# Fitting a minibinder to a polar face of an HMA domain

The chemical problem at this site was how to grip a surface with little exposed grease. Two helical stretches and nearby loops presented histidine, cysteine, serine, tyrosine and several charged side chains, and covering polar groups costs energy unless a binder replaces the water around them with suitable partners. The target was an HMA domain-containing protein from Prolixibacteraceae, and the binder had 81 residues.

Target sequence: MKTSLLLSLFILIAVACNQKDTKTAPEKAVADIELVYHVEGMTCDHCEMSIQKGVNELEGIAEVQANHEDSTTRVVYNPSVTDPGKIMAAIEKRGYRVVK

Starting binder: SKEEFMRDMGLKSDEEFWDFAIHQTRNRLRVLEDQLRENPGRRRELMRKIRRARRALRWLRRNKGRGDPEEAVRLVEEVTQ

The two are predicted to dock like this:
Amino acid sequence: MKTSLLLSLFILIAVACNQKDTKTAPEKAVADIELVYHVEGMTCDHCEMSIQKGVNELEGIAEVQANHEDSTTRVVYNPSVTDPGKIMAAIEKRGYRVVK
Amino acid sequence: SKEEFMRDMGLKSDEEFWDFAIHQTRNRLRVLEDQLRENPGRRRELMRKIRRARRALRWLRRNKGRGDPEEAVRLVEEVTQ
């Protein structure tokens, strides 16, 4: 008698909590973008790690790979969170020049 | 800290640590100087950062191999801002 009604109330509360996840501020359903920068000044593996650390400090970075052998930095990012200009600035803060 | 900095950058010796600290700071200074040349309207901001980077580079060169490595890390991190 009592326990049946209480169990139904708990189930309804759990469903409401799950529905709150769907009411979170709308996430932009835009696919991540891949971009390759040409970056001067990378001469060693330590340079690569420094660039990757600086870029990973930004929000919205899914992947970053700096490669000193071909002077590139490949970045996969969420365009609703960050943009190519912010990524470029992060690389330059580490002391590497992005070639336009 | 020195240990964290070396781990993050893949540095495996004190020689690599000091060489990279100097390299990083010199490269940051070059980028700042290029930015000043390209953006003279930012002179006050960029000159402050340039003077800070020049001071850091002088300290790192003078103290290479014998200075406090935690001060070296502090200086390198400061100039990236």

All structures and binding outcomes here were predictions, with no affinity measurements behind them. Each variant was compared with the working design, meaning the best one up to that point.

## 1. Binder positions 20 and 23

This variant put leucine in place of Phe20 and phenylalanine in place of His23. Both old rings had rested on the target's Cys47, and Phe20 also on its His46. The pair was predicted to destabilize the complex severely. No reliable binding arrangement emerged, and this variant alone could not say which swap was responsible.

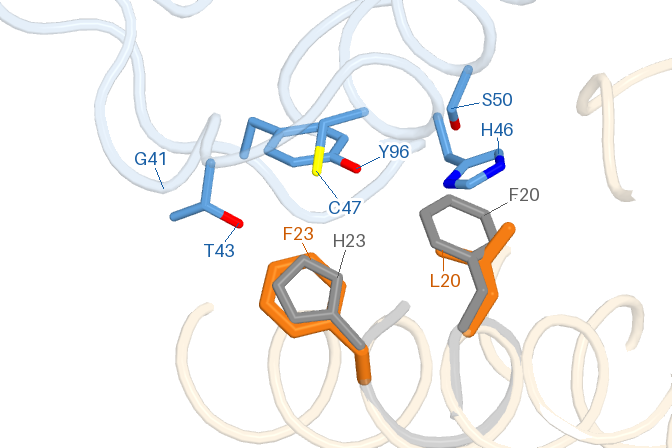
Leucine at 20 and phenylalanine at 23 near target His46 and Cys47, with old side chains gray, new ones orange and target residues blue. The close-ups each come from a single predicted structure, whose polar contacts are dashed; some don't hold up in repeat predictions, and the text doesn't count them.

## 2. Binder positions 23 and 24

Phenylalanine in place of His23 came with methionine in place of Gln24. His23 had touched target Cys47, while Gln24 had hydrogen-bonded to the target's Ser50, Tyr96 and Arg94 backbone. The variant came out behind in the prediction.

Phe23 reached both Cys47 and Tyr96, but Met24 only grazed Ser50 and Arg94, and binder Met9 lost touch with target Lys53. Losing the amide's hydrogen bonds was a plausible cost, though the swaps were not separated here.

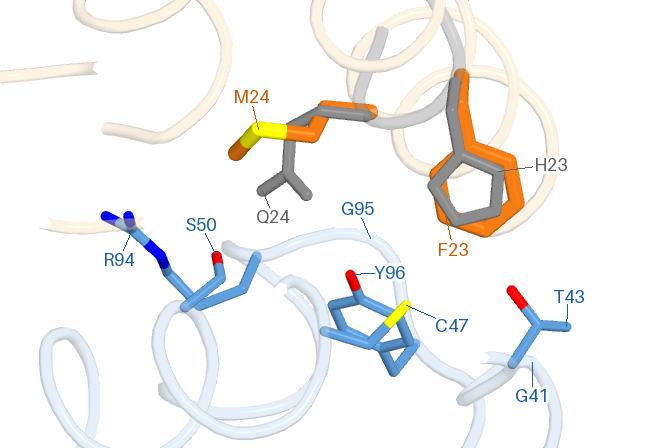
Phenylalanine at 23 and methionine at 24, with target Cys47, Ser50, Arg94 and Tyr96.

## 3. Binder position 20

Leucine in place of Phe20 was tried alone, removing the ring that lay against target His46 and Cys47. It came out far behind in the prediction, with no dependable placement on the target. Leucine is hydrophobic too, so the site probably favored the breadth and flatness of a ring. This swap alone could have accounted for variant 1.

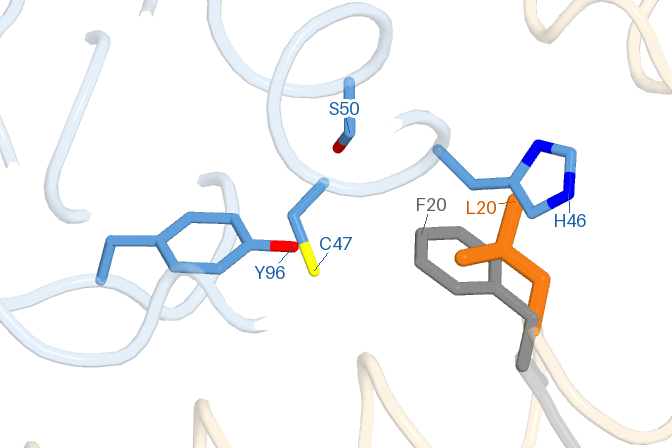
Leucine at 20 beside target His46, Cys47, Ser50 and Tyr96.

## 4. Binder position 27

Alanine went in place of Asn27, which had sat against target Gly95. The swap was predicted to destabilize the complex greatly, and the binder's position became uncertain. Glycine leaves its backbone exposed to close approach, and alanine may have been too short to cover it.

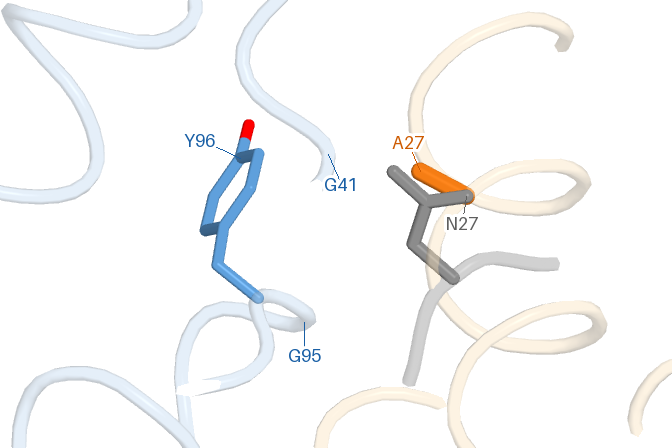
Alanine at 27 near target Gly41, Gly95 and Tyr96.

## 5. Binder positions 8 and 80

This variant carried alanine in place of Asp8 and asparagine in place of Thr80. Asp8 had leaned on target Lys53 and formed a salt bridge with it, whereas Thr80 had only brushed the target's Lys93 and Arg94. The prediction put the pair far behind and gave no trustworthy complex. The lost charge pair was the more obvious suspect, but neither swap was tested alone.

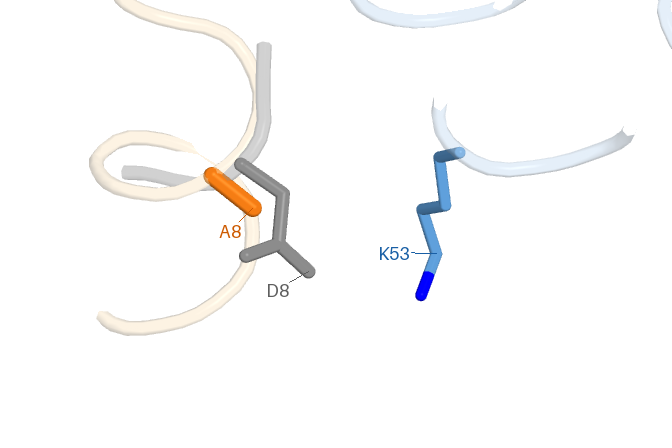
Alanine at 8 by target Lys53, with the variant laid onto the earlier design's pose.

## 6. Binder position 23

Phenylalanine in place of His23, the neighbor of target Cys47, was now the only swap. It was predicted to stabilize the complex substantially, and this variant became the working design.

The new ring touched the same cysteine, so the gain probably lay in the quality of the contact. A nonpolar ring suits a polarizable sulfur and has no nitrogens to strip of water. The result also pointed to Met24 as the liability in variant 2.

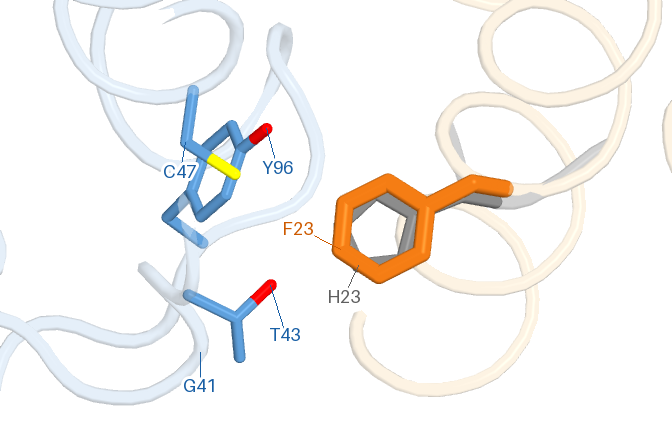
Phenylalanine at 23 among target Gly41, Thr43, Cys47 and Tyr96.

## 7. Binder position 28

With Phe23 carried forward, phenylalanine went in place of Arg28. The arginine had hydrogen-bonded to the backbone of target Glu92 and lain along target Lys93. This variant came out far behind in the prediction and had no credible docking. Arginine's donors suit an exposed carbonyl at a helix end, and a phenyl ring presumably left that carbonyl without a partner.

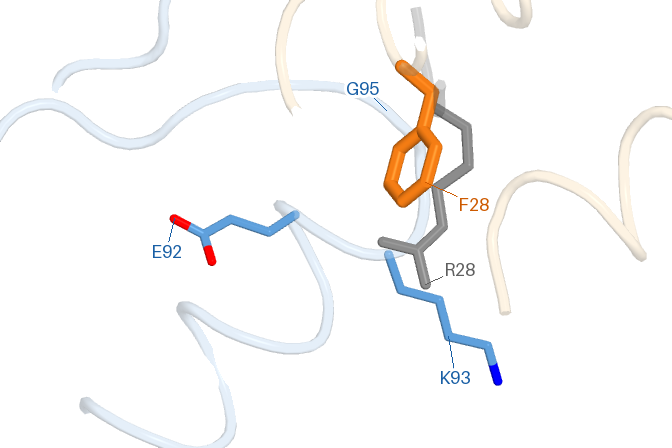
Phenylalanine at 28 near target Glu92, Lys93 and Gly95.

## 8. Binder positions 8 and 80

Valine in place of Asp8 was paired with tyrosine in place of Thr80. The old residues had supplied the salt bridge to target Lys53 and a faint touch on target Lys93 and Arg94, respectively. Together the swaps were predicted to destabilize the complex.

The binder adopted a different pose. Val8 made no lasting contact, while Tyr80 rested on target Glu48 and Met49 and hydrogen-bonded to target Gln52. These new contacts apparently did not repay the loss of the original arrangement.

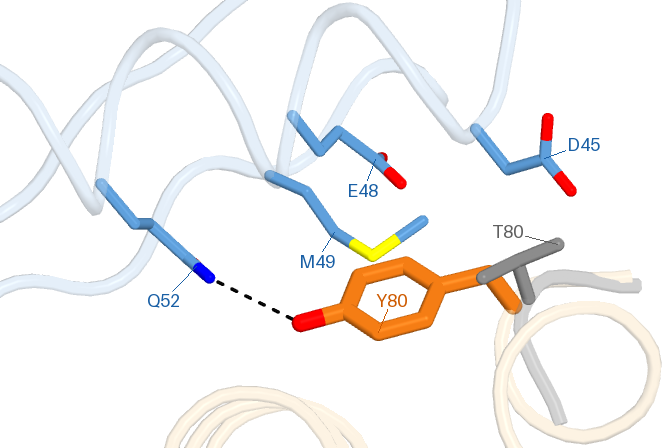
Tyrosine at 80 by target Glu48, Met49 and Gln52, with the old binder laid onto the new pose.

## 9. Binder positions 20 and 38

Leucine in place of Phe20 returned, joined by glutamine in place of Glu38. Phe20 had covered target His46 and Cys47, and Glu38 had formed a salt bridge with target Arg97. The combination fell far behind in the prediction, without a well-defined pose. Leu20 had done that by itself earlier, so little could be concluded about Gln38.

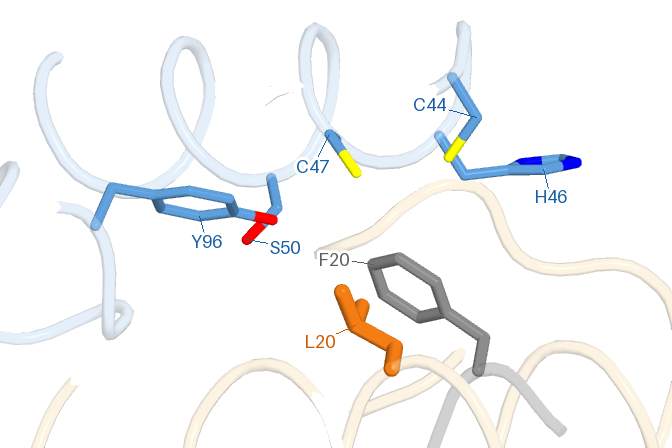
Leucine at 20 near target Cys44, His46, Cys47, Ser50 and Tyr96.

## 10. Binder position 31

Proline went in place of Val31, which had nestled against target Glu92, Gly95 and Tyr96. A large destabilization of the complex was predicted, and no convincing interface remained. Proline lacks the backbone NH that a helix needs, so it may have distorted the binder's second helix as well as removing valine's fit.

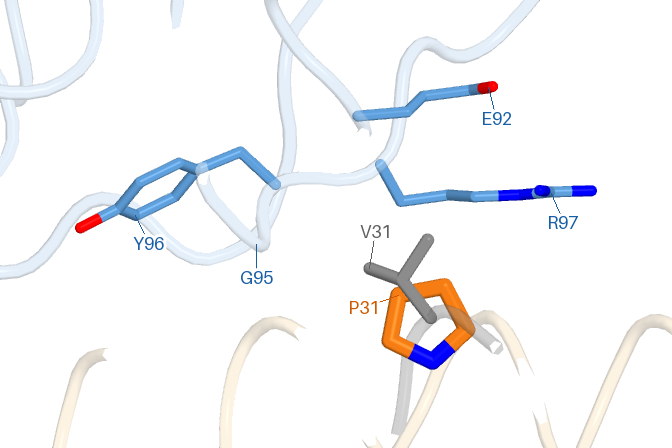
Proline at 31 near target Glu92, Gly95 and Tyr96, with the variant laid onto the earlier design's pose.

## 11. Binder positions 27 and 31

Lysine in place of Asn27 accompanied leucine in place of Val31. Both old residues had touched target Gly95, and the valine also met target Glu92 and Tyr96. The variant came out far behind in the prediction, its placement unresolved. Longer side chains could have crowded this close approach to the target's backbone, although the blame could not be divided.

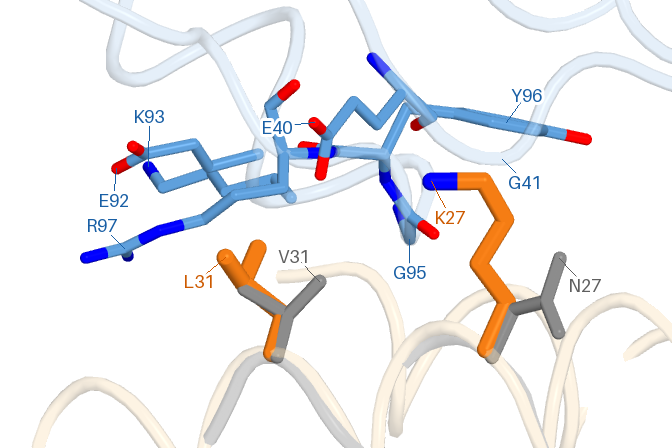
Lysine at 27 and leucine at 31 near target Glu92, Gly95 and Tyr96, with the variant laid onto the earlier design's pose.

## 12. Binder position 38

Glutamine in place of Glu38, the salt-bridge partner of target Arg97, was tested alone. It was predicted to destabilize the complex sharply. Gln38 held no persistent contact with the target. Because the two side chains are nearly the same size, the negative charge was probably what mattered.

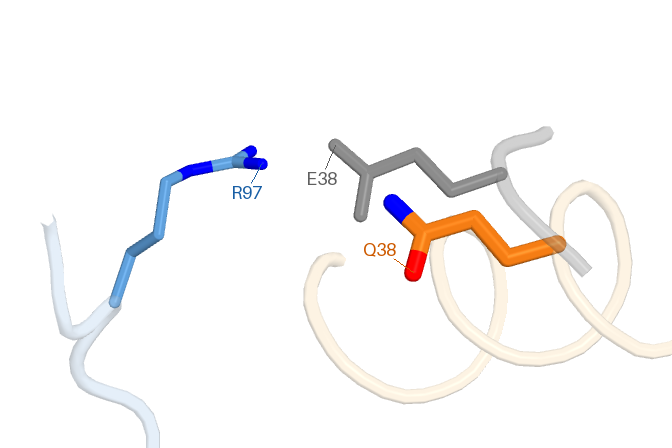
Glutamine at 38 with target Arg97.

## 13. Binder position 24

Serine went in place of Gln24, which in the working design hydrogen-bonded to target Tyr96 and the backbone of target Arg94. The prediction placed this variant far behind and could not settle on a binding mode. Serine kept polarity without reach, whereas the earlier methionine had kept reach without polarity. The position seemed to need both.

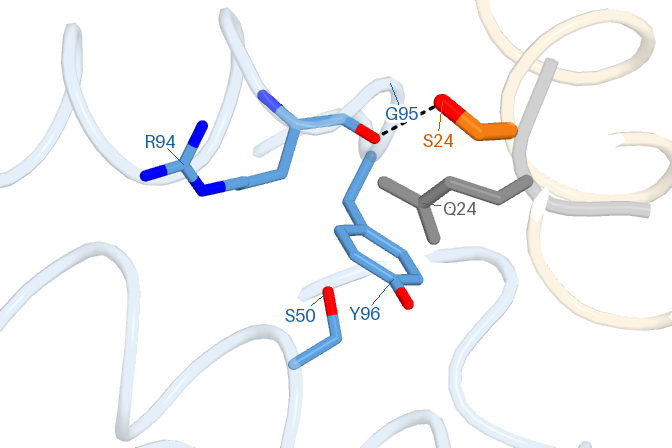
Serine at 24 near target Ser50, Arg94, Gly95 and Tyr96.

## 14. Binder position 81

Tyrosine went in place of Gln81, the C-terminal residue, which had only skimmed target Lys93. The swap was predicted to destabilize the complex heavily, leaving no reliable pose. So slight an original contact did not explain so large an effect.

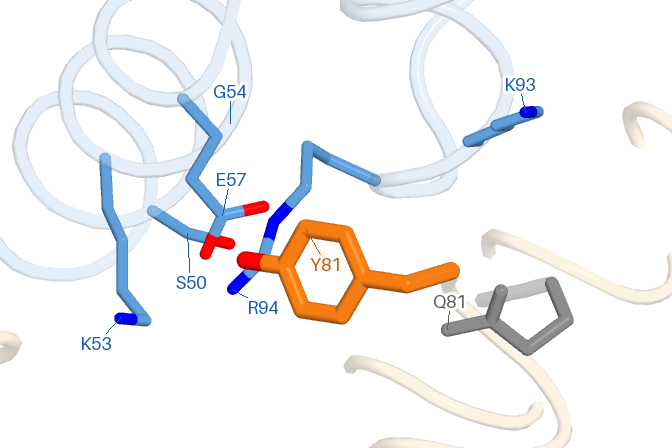
Tyrosine at 81 near target Lys53, Lys93 and Arg94, with the variant laid onto the earlier design's pose.

## 15. Binder position 16

This variant had tyrosine in place of Glu16, a residue in marginal contact with target His46. It came out far behind in the prediction, and its docking was uncertain. Added bulk or lost charge might have mattered, but the contacts offered no clear explanation.

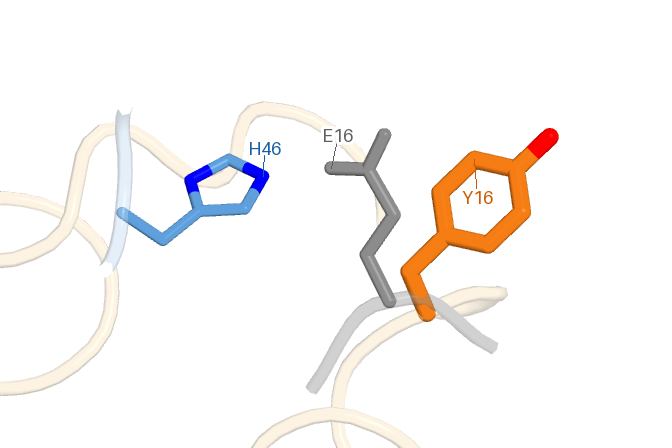
Tyrosine at 16 by target His46, with the variant laid onto the earlier design's pose.

## 16. Binder position 9

Glutamine went in place of Met9, whose backbone had hydrogen-bonded to target His46 while the residue lay against target Ser50 and Lys53. The complex was predicted to be far less stable, and no dependable arrangement was found. Glutamine could in principle keep the backbone bond, so the likelier loss was methionine's nonpolar packing.

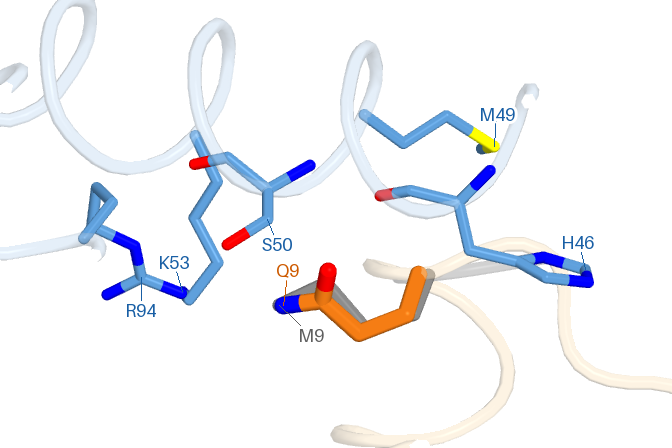
Glutamine at 9 near target His46, Ser50 and Lys53, with the variant laid onto the earlier design's pose.

## 17. Binder positions 3 and 5

Arginine in place of Glu3 came with tyrosine in place of Phe5. Both old residues sat in the first helix without consistent target contacts. The pair came out ahead in the prediction and was carried into the working design.

Neither new residue held a contact either, so the interface did not explain the gain. An effect on the binder's own fold or charge was possible, and neither swap could be credited separately.

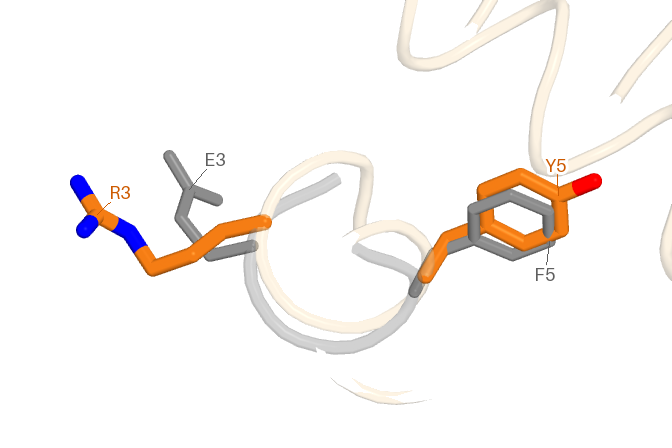
Arginine at 3 and tyrosine at 5, with no target residue close enough to be drawn.

## 18. Binder positions 11 and 31

Methionine in place of Leu11 was combined with alanine in place of Val31. Leu11 had rested on target His46, and Val31 on target Glu92, Gly95 and Tyr96. The swaps were predicted to destabilize the complex severely, and no credible pose resulted. Alanine may have left a gap, or the flexible methionine may have fitted less well.

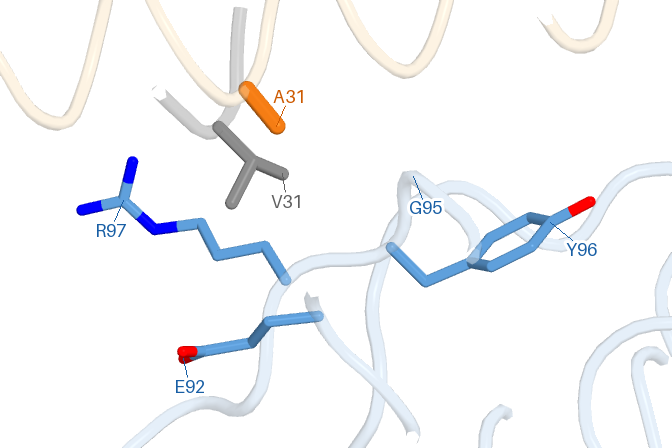
Alanine at 31 near target Glu92, Gly95, Tyr96 and Arg97.

## What the predictions favored

The best design overall was variant 17, carrying Arg3, Tyr5 and Phe23. It came out far ahead of the start in the prediction, with a confidently modelled interface.

Final binder: SKREYMRDMGLKSDEEFWDFAIFQTRNRLRVLEDQLRENPGRRRELMRKIRRARRALRWLRRNKGRGDPEEAVRLVEEVTQ

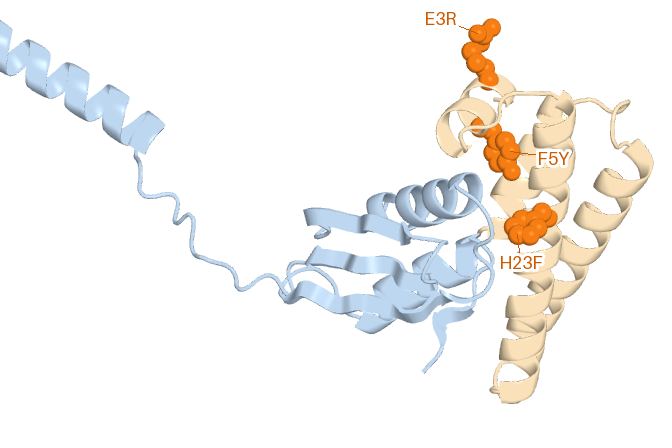
The final complex, with the target pale blue, the binder pale orange and side chains that differ from the start as orange spheres.

Around target His46, Cys47 and Ser50, the predictions favored nonpolar cover: phenylalanines at binder positions 20 and 23, with Met9 alongside. Binder Leu11 and the backbones of Met9 and Gly10 also engaged His46. Near target Gly95 they favored keeping the compact Asn27 and Val31, though only position 27 was probed by a simple, lone size change.

The polar surroundings called for matching partners. Binder Asp8 paired with target Lys53, Asp34 with target Arg97, and Arg28 and Gln35 hydrogen-bonded to target Glu92, although positions 34 and 35 were never varied. Single swaps also supported keeping the long amide of Gln24 and the charge of Glu38, even though neither was among the final model's main contacts.

The predictions argued against shrinking the ring at 20, making position 9 polar, stripping away charge pairs or hydrogen-bond donors, putting proline in the second helix, and adding tyrosine at the fringe positions 16 and 81.